# Mutating an antibody against a phosphonate transporter

The target is a Pseudomonadota protein annotated as a phosphonate transporter, possibly just one domain of it.

Target sequence: MSDVERDALPFGIVGFPADTTVQVYNATEARLSGLDRASVMGVPFFEAVAQCMNNFMVAQRFEEEPEIDDIVPYVLTLRMRPTKVRLRLLASPETARRYVLIER

Starting antibody Fv: VH: EVQLQQSGAELVKPGASVKLSCKASGYKFEYALMYWVKQRPGQGPEWIGEIFPYNGNTKFNEKFKSKATLTVDKSSSTAYIQLSSLTSEDSAVYYCSSNFFYNQNPGEGLYWGQGTTLTVSS VL: DVVMTQTPKFLLVSAGDRVTITCKASQSIDKNLAWYQQKPGQSPKLLIYYASDRYTGVPDRFTGSGYGTDFTFTISAVQAEDLAVYFCQQLYSSPYTFGGGTKLEIK

The predicted pose of the binder on its target:
Amino acid sequence: MSDVERDALPFGIVGFPADTTVQVYNATEARLSGLDRASVMGVPFFEAVAQCMNNFMVAQRFEEEPEIDDIVPYVLTLRMRPTKVRLRLLASPETARRYVLIER
Amino acid sequence: EVQLQQSGAELVKPGASVKLSCKASGYKFEYALMYWVKQRPGQGPEWIGEIFPYNGNTKFNEKFKSKATLTVDKSSSTAYIQLSSLTSEDSAVYYCSSNFFYNQNPGEGLYWGQGTTLTVSS
Amino acid sequence: DVVMTQTPKFLLVSAGDRVTITCKASQSIDKNLAWYQQKPGQSPKLLIYYASDRYTGVPDRFTGSGYGTDFTFTISAVQAEDLAVYFCQQLYSSPYTFGGGTKLEIK
Repeated sequence: MSDVERDALPFGIVGFPADTTVQVYNATEARLSGLDRASVMGVPFFEAVAQCMNNFMVAQRFEEEPEIDDIVPYVLTLRMRPTKVRLRLLASPETARRYVLIER
Repeated sequence: EVQLQQSGAELVKPGASVKLSCKASGYKFEYALMYWVKQRPGQGPEWIGEIFPYNGNTKFNEKFKSKATLTVDKSSSTAYIQLSSLTSEDSAVYYCSSNFFYNQNPGEGLYWGQGTTLTVSS
Repeated sequence: DVVMTQTPKFLLVSAGDRVTITCKASQSIDKNLAWYQQKPGQSPKLLIYYASDRYTGVPDRFTGSGYGTDFTFTISAVQAEDLAVYFCQQLYSSPYTFGGGTKLEIK
């Protein structure tokens, strides 16, 4: 899926390889989070950007499970703005890039 | 313990520039958004803008874009706001505030400095 | 810019009274609204976020409600220590604008 196609989707997309540095941050997530794509690209996702997901429920699953397709109800907070979301965690041993999809 | 320690009060003349500081301790400075707020007496606060210390990226309230410059010094965990071409309208208390992006506990993680009073007077 | 209109500007009440403060947004902000308390000489203190959720350590007498454009902040039984200015902030879109404030005084 191209960047143009990802940017057209109604939900947020974050993509990163094993080292978690952000490679994909679609326009929908940038708009809804209020974080510019330029601010987050190349930044360690769980350590620096999304500390609320740096736990056993999300980040550790990507380290321990070679294959993931699961939906996790979650609360994201940005600028004291908690938002109930559904996170879809995607990982496959056949691809280097993993994904967190954020549906609000 | 997280602390945001702001620099002391400033008395400056119209037309000058001033640089106010906000020193952070107790958290990873480069990983939390730092924003600035202006508050004049008897008025509601105004959001000036923000900076992400990790890469220096900024976003501004358009009203302040030509007035304020935001910078950081990661080695000293200090954020700065520079205000240029000062007028009496710039007299206010200026606050720094820090919050993580996607915070783990929405009922926690918001921190404020004590404020710096700027007085612009001839 | 989203304009936040806060009413009333002033309240003089007795201890134990119920206080209601309103913020109206110029466009829908969903539930992206915070309420602050600022006591004299202090920095703002967050009381309520996401329109209705209390921040850590905030007493139960402080509540918030609302969705869209109309938001209400309530103190169920005012105490002497609640003397402060209260204001809202929308956190929906930049610039993240504040209401004009409500000064609460207690007889």

The site is mostly loops, including G34 to D36, G42 to P44 and T77 to P82, with helical residues such as S39, Q51 and C52. Numbering is sequential along each chain, and antibody residues are marked heavy or light.

All structures are modelled, and every effect on binding comes from computation, not experiment. Each design is compared with the parent, the best design so far.

## Heavy Y to D at position 102

Heavy Y102, in CDR-H3, hydrogen-bonds to target Y25 and E29 and packs against L35, V49, M53 and L76. Can aspartate take its place?

The design ranks worse and yields no reliable pose. A short, charged side chain probably suits this largely hydrophobic pocket poorly.

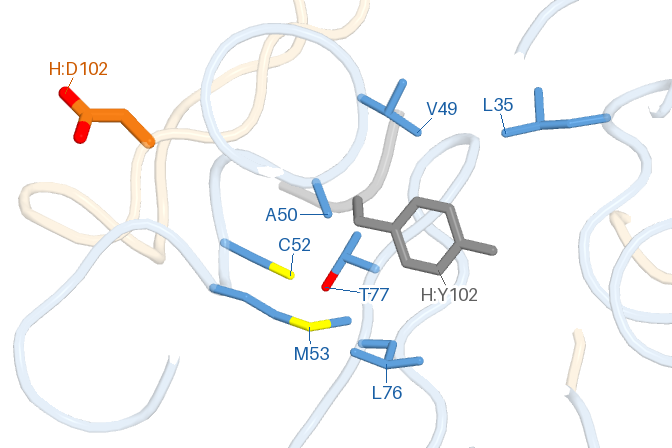
Heavy Y to D at position 102, overlaid on the parent's pose near target V49, M53 and L76, with the old side chain gray, the new orange and the target blue. Only one of the repeated predictions is pictured each time, with dashes for its possible hydrogen bonds; the text follows the consensus of the predictions, so the two can differ.

## Light Y to E at position 50

What happens when light Y50, a CDR-L2 ring resting on target P82, becomes glutamate?

Predicted affinity falls, and the pose is uncertain. Aromatic rings stack well on proline, and glutamate likely cannot replace that contact, even with target R81 nearby.

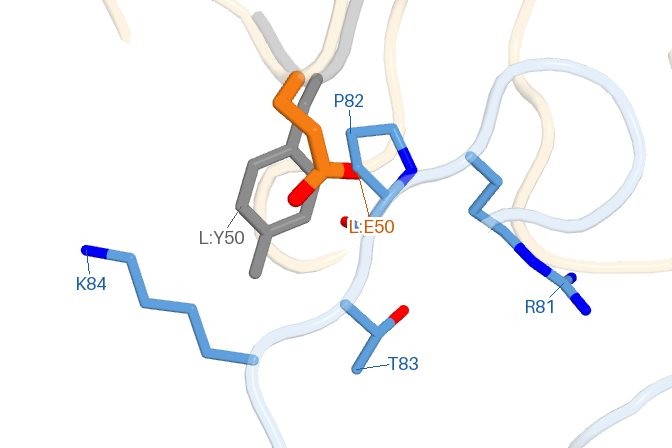
Light Y to E at position 50, overlaid on the parent's pose near target R81 and P82.

## Heavy Y to M at position 54 and Q to F at position 104

Heavy Y54 in CDR-H2 covers target V43 and P44, while heavy Q104 in CDR-H3 touches C52. How do these hydrophobic replacements fare?

The pair is predicted to impair binding, with no dependable pose. Methionine may cover the patch less well, or phenylalanine may crowd the C52 region.

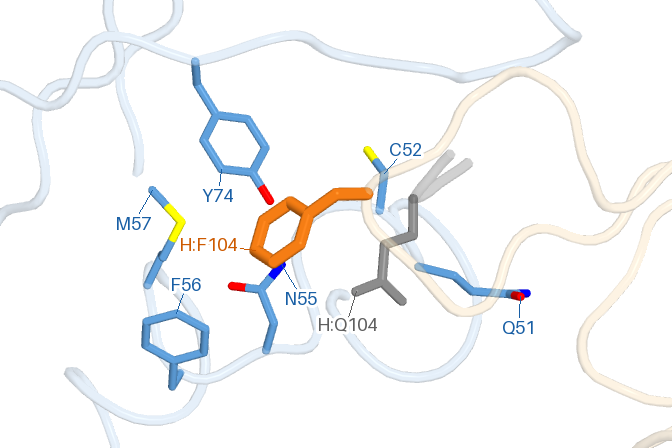
Heavy Q to F at position 104, near target Q51 and C52.

## Heavy N to Q at position 55 and Y to H at position 102, light Y to R at position 92

Heavy N55 hydrogen-bonds to the target's S39 backbone, heavy Y102 fills its pocket, and light Y92 grazes target R81. What follows from changing all three?

The design ranks far worse and cannot be placed with confidence. Glutamine may overreach, histidine may underfill the pocket, and arginine may repel R81, but these effects cannot be separated.

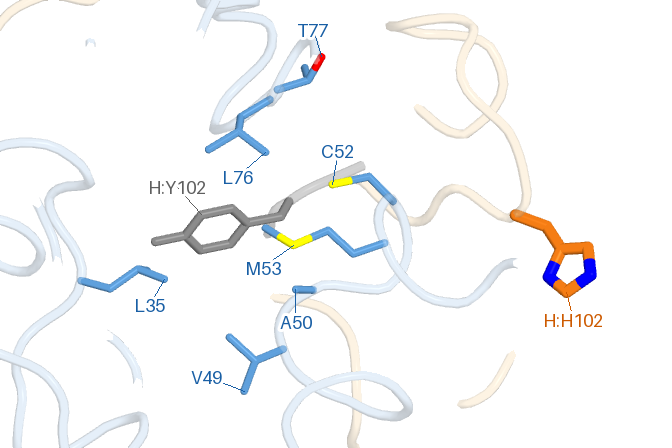
Heavy Y to H at position 102, overlaid on the parent's pose near target L35, V49 and M53.

## Heavy L to Y at position 33, T to V at position 58 and Y to F at position 102

Heavy L33 brushes target R79, heavy T58 has no lasting contact, and heavy Y102 bonds to Y25 and E29. How does this combination do?

Predicted affinity falls sharply, leaving no trustworthy pose. Phenylalanine lacks the hydroxyl that can form those bonds, though the other mutations could also be responsible.

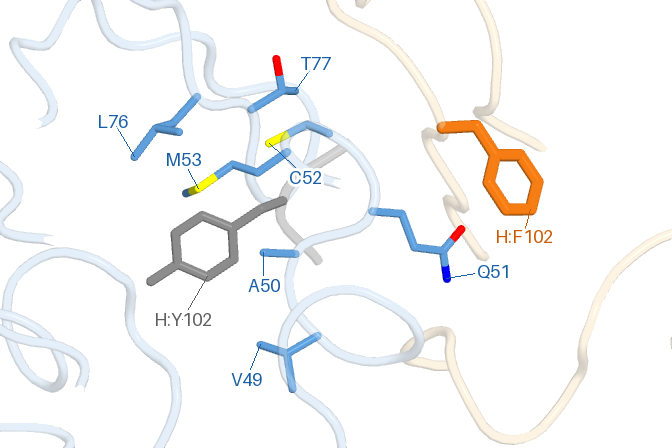
Heavy Y to F at position 102, overlaid on the parent's pose near target V49, M53 and L76.

## Heavy L to F at position 110, light L to I at position 91 and Y to W at position 92

Both leucines pack against target M80, and light Y92 skims R81. Does reshaping these side chains matter?

The design ranks about the same, so the parent stays. Heavy F110 and light I91 still meet M80, I91 also reaches R81, and light W92 remains peripheral. Flexible M80 seems to accept different hydrophobic neighbours.

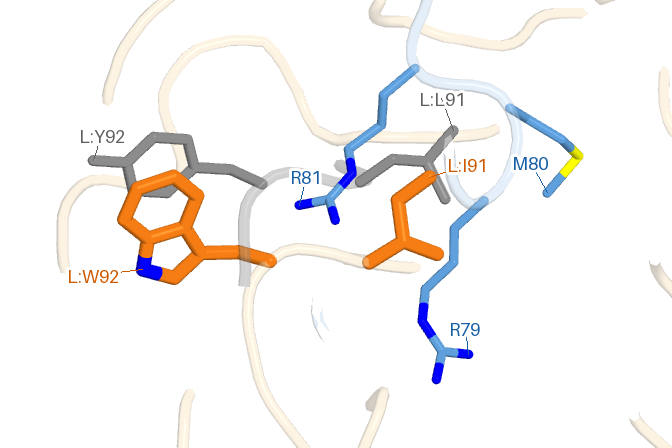
Light L to I at position 91 and Y to W at position 92, beside target M80 and R81.

## Heavy Y to L at position 54 and Y to V at position 102

One tyrosine lies on target V43 and P44, the other in the pocket by V49. Can aliphatic side chains stand in?

They are predicted to impair binding severely, and no clear pose emerges. Hydrophobicity alone apparently falls short, perhaps because valine has neither tyrosine's reach nor its hydroxyl.

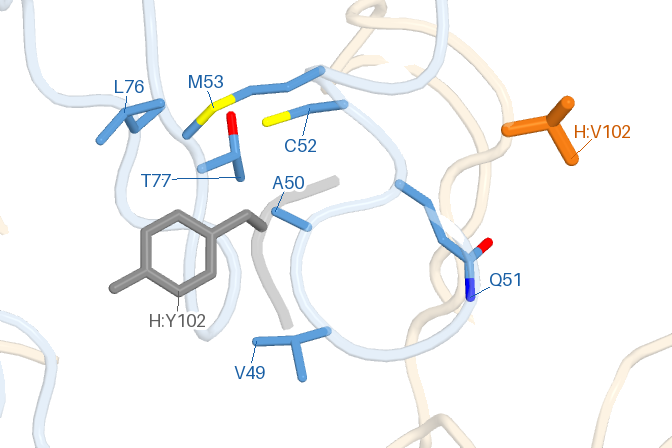
Heavy Y to V at position 102, overlaid on the parent's pose near target V49, M53 and L76.

## Heavy E to R at position 50 and F to T at position 101

Heavy E50 forms a salt bridge with target R79, and heavy F101 packs on L35 and V49. What do a charge reversal and a smaller side chain bring?

This design ranks far worse, with its placement unresolved. Arginine would face another positive charge, and threonine offers less packing surface, so either could be costly.

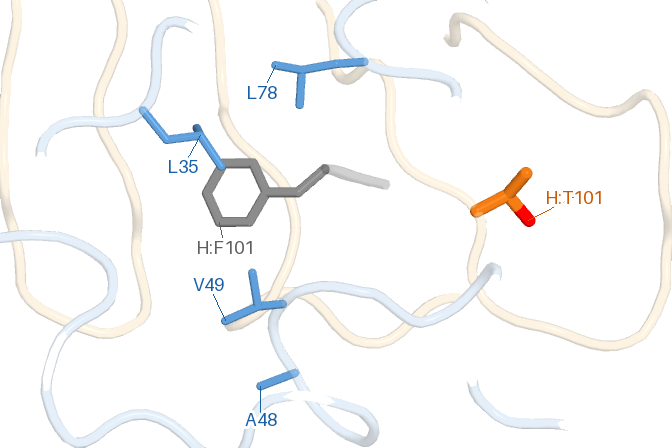
Heavy F to T at position 101, overlaid on the parent's pose near target L35 and V49.

## Heavy L to I at position 33 and E to F at position 50, light Y to F at position 49

Heavy L33 lightly touches target R79, heavy E50 pairs with it, and framework residue light Y49 packs on M80 and P82. How does a less polar set compare?

Predicted affinity drops steeply, and the pose is unreliable. Losing the salt bridge is the likeliest cause, since the other mutations are conservative.

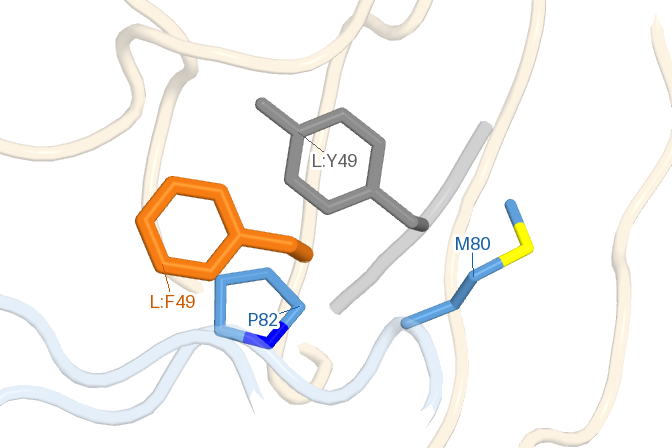
Light Y to F at position 49, beside target M80 and P82.

## Heavy N to Q at position 103

Heavy N103 in CDR-H3 shares a backbone hydrogen bond with target T77. What does an extra methylene do?

The design ranks better and becomes the parent. Heavy Q103 keeps the bond and also packs against T77, so its added reach probably helps.

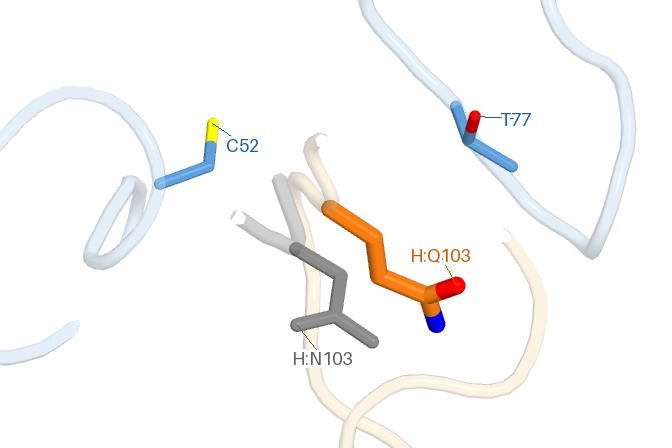
Heavy N to Q at position 103, near target C52 and T77.

## Heavy N to Y at position 57 and G to D at position 107

Heavy N57 touches target A38 and hydrogen-bonds to S39, while heavy G107 just reaches M80. What comes of enlarging both?

Predicted affinity rises, and both mutations carry forward. Heavy Y57 packs along D36, A38 and S39 and now hydrogen-bonds to D36, while heavy D107 makes no stable contact. The broader ring plausibly helps, though an effect of D107 on loop shape remains possible.

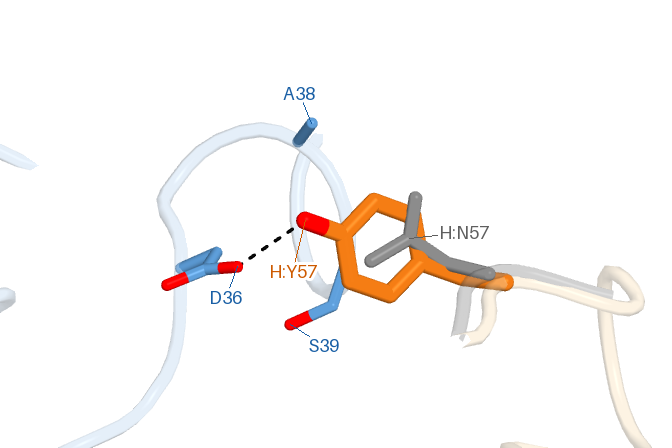
Heavy N to Y at position 57, beside target D36, A38 and S39.

## Heavy L to W at position 33, light S to T at position 94

Heavy L33 in CDR-H1 only grazes target L35 and R79, and light S94 has no persistent contact. What is the effect of added bulk?

The pair is predicted to improve binding and enters the parent. Heavy W33 packs on L35 and S39, while light T94 stays clear. Heavy F101 trades target V40 and V49 for S33, G34 and a backbone bond with R79. Tryptophan may fill spare room, although neither mutation is tested alone.

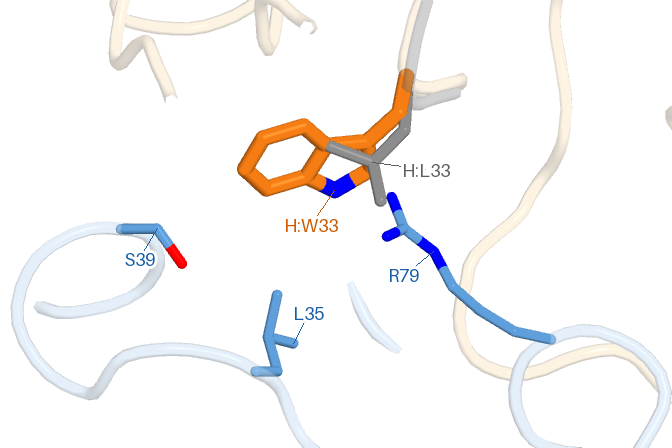
Heavy L to W at position 33, among target L35, S39 and R79.

## Heavy F to Y at position 101 and P to G at position 106, light Y to S at position 92

Heavy F101 now lies against target S33 to L35, L78 and R79. Heavy P106 skims T77 and M80, and light Y92 has no regular contact. How do these mutations play out?

The design ranks better and is the new parent. The pose shifts: heavy Y101 moves onto Q51 and C52, and light S92 makes a backbone hydrogen bond to R81. Heavy G106 has no steady partner, but heavy E108 gains a bond to the R79 backbone, and heavy N99 meets M80. Heavy Y102 loses its bonds to Y25 and E29. Glycine may let CDR-H3 rearrange, but the credit belongs to the set.

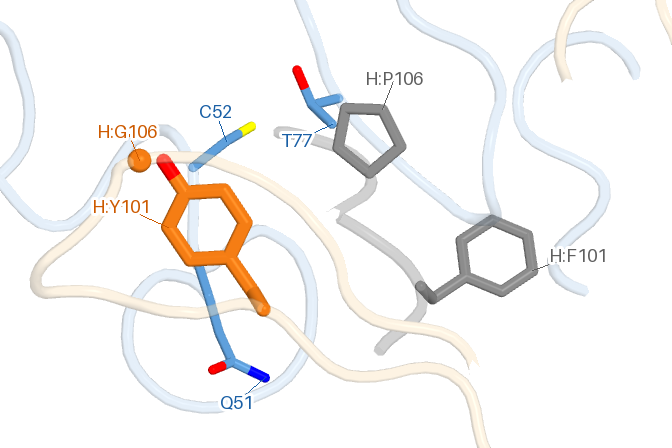
Heavy F to Y at position 101 and P to G at position 106, with the old binder overlaid on the new pose near target Q51, C52 and T77.

## Heavy Y to P at position 31 and Y to H at position 54, light Y to S at position 49

Heavy Y31 packs on target E47 and A48 and makes a backbone bond to Q51. Heavy Y54 covers V43 and P44, and light Y49 covers M80 and P82. Can smaller residues serve?

The design ranks far worse, without a convincing pose. It probably sheds packing across the site, and proline may also distort CDR-H1.

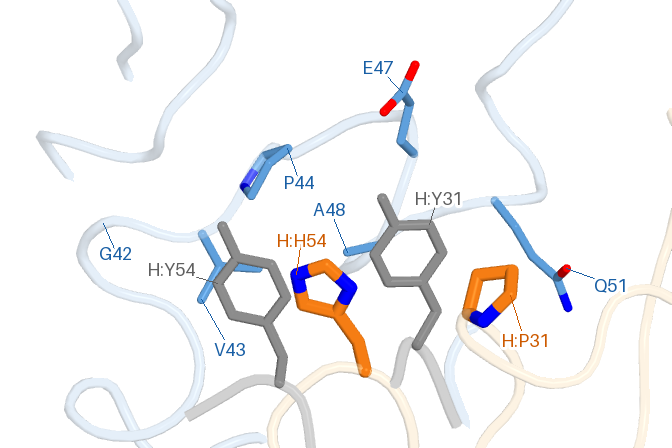
Heavy Y to P at position 31 and Y to H at position 54, near target V43, P44, E47 and A48.

## Heavy W to H at position 33 and N to L at position 55, light Y to K at position 50

Heavy W33 touches target L35, S39 and R79, heavy N55 bonds to the S39 backbone, and light Y50 rests on R81 and P82. What happens when these change together?

Predicted affinity falls a long way, and the pose is in doubt. Histidine is smaller, leucine's side chain cannot hydrogen-bond, and lysine may repel R81, so any could contribute.

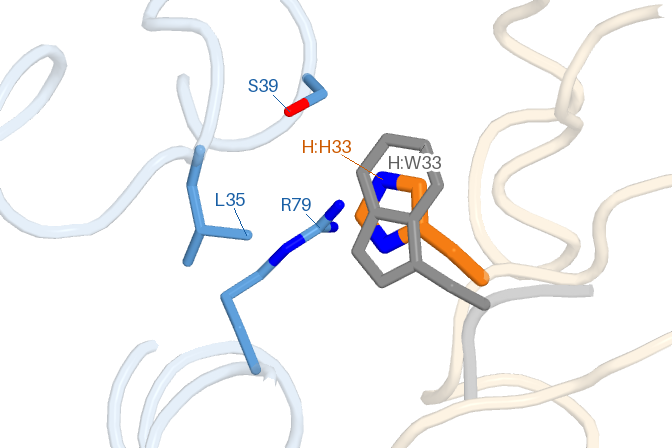
Heavy W to H at position 33, near target L35, S39 and R79.

## The best design

The best design carries heavy W33, Y57, Y101, Q103, G106 and D107 with light S92 and T94. It ranks far better than the start, and its interface is modelled with confidence.

Its sequence: VH: EVQLQQSGAELVKPGASVKLSCKASGYKFEYAWMYWVKQRPGQGPEWIGEIFPYNGYTKFNEKFKSKATLTVDKSSSTAYIQLSSLTSEDSAVYYCSSNFYYQQNGDEGLYWGQGTTLTVSS VL: DVVMTQTPKFLLVSAGDRVTITCKASQSIDKNLAWYQQKPGQSPKLLIYYASDRYTGVPDRFTGSGYGTDFTFTISAVQAEDLAVYFCQQLSSTPYTFGGGTKLEIK

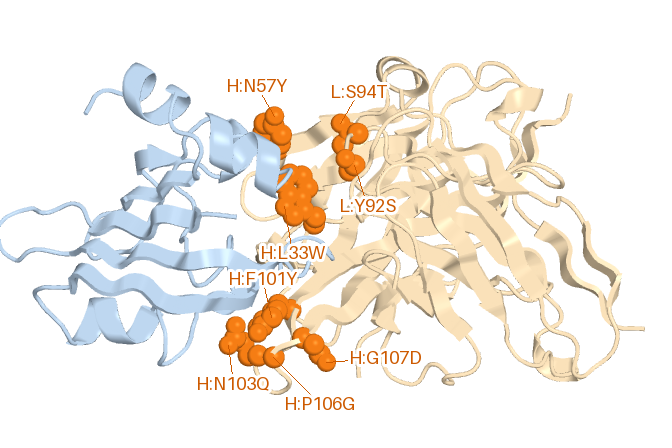
The final complex, with the target pale blue, the antibody pale orange and side chains that differ from the start as orange spheres.

## What does this target want from a binder?

The predictions favor gripping the target's R79 to P82 loop. An acid at heavy 50 and light Y96 hold R79, heavy E108 bonds to the loop's backbone, and light Y49 and Y50 lie over P82.

Elsewhere they favor broad aromatics: heavy W33 on L35 and S39, Y57 by D36, F52 and Y54 on V43, Y31 on E47 and A48, and Y101 on Q51 and C52. Polar partners complete the fit, with heavy N55 at the S39 backbone, K59 at D36 and Q103 finally at the Q51 backbone.

The predictions argue against removing the acid at heavy 50 or the rings at heavy 54 and light 50, though much of that evidence comes from combined mutations. Every design replacing heavy Y102 ranks worse in the starting pose, but its role after the shift is untested, and it is not among the final design's main contacts.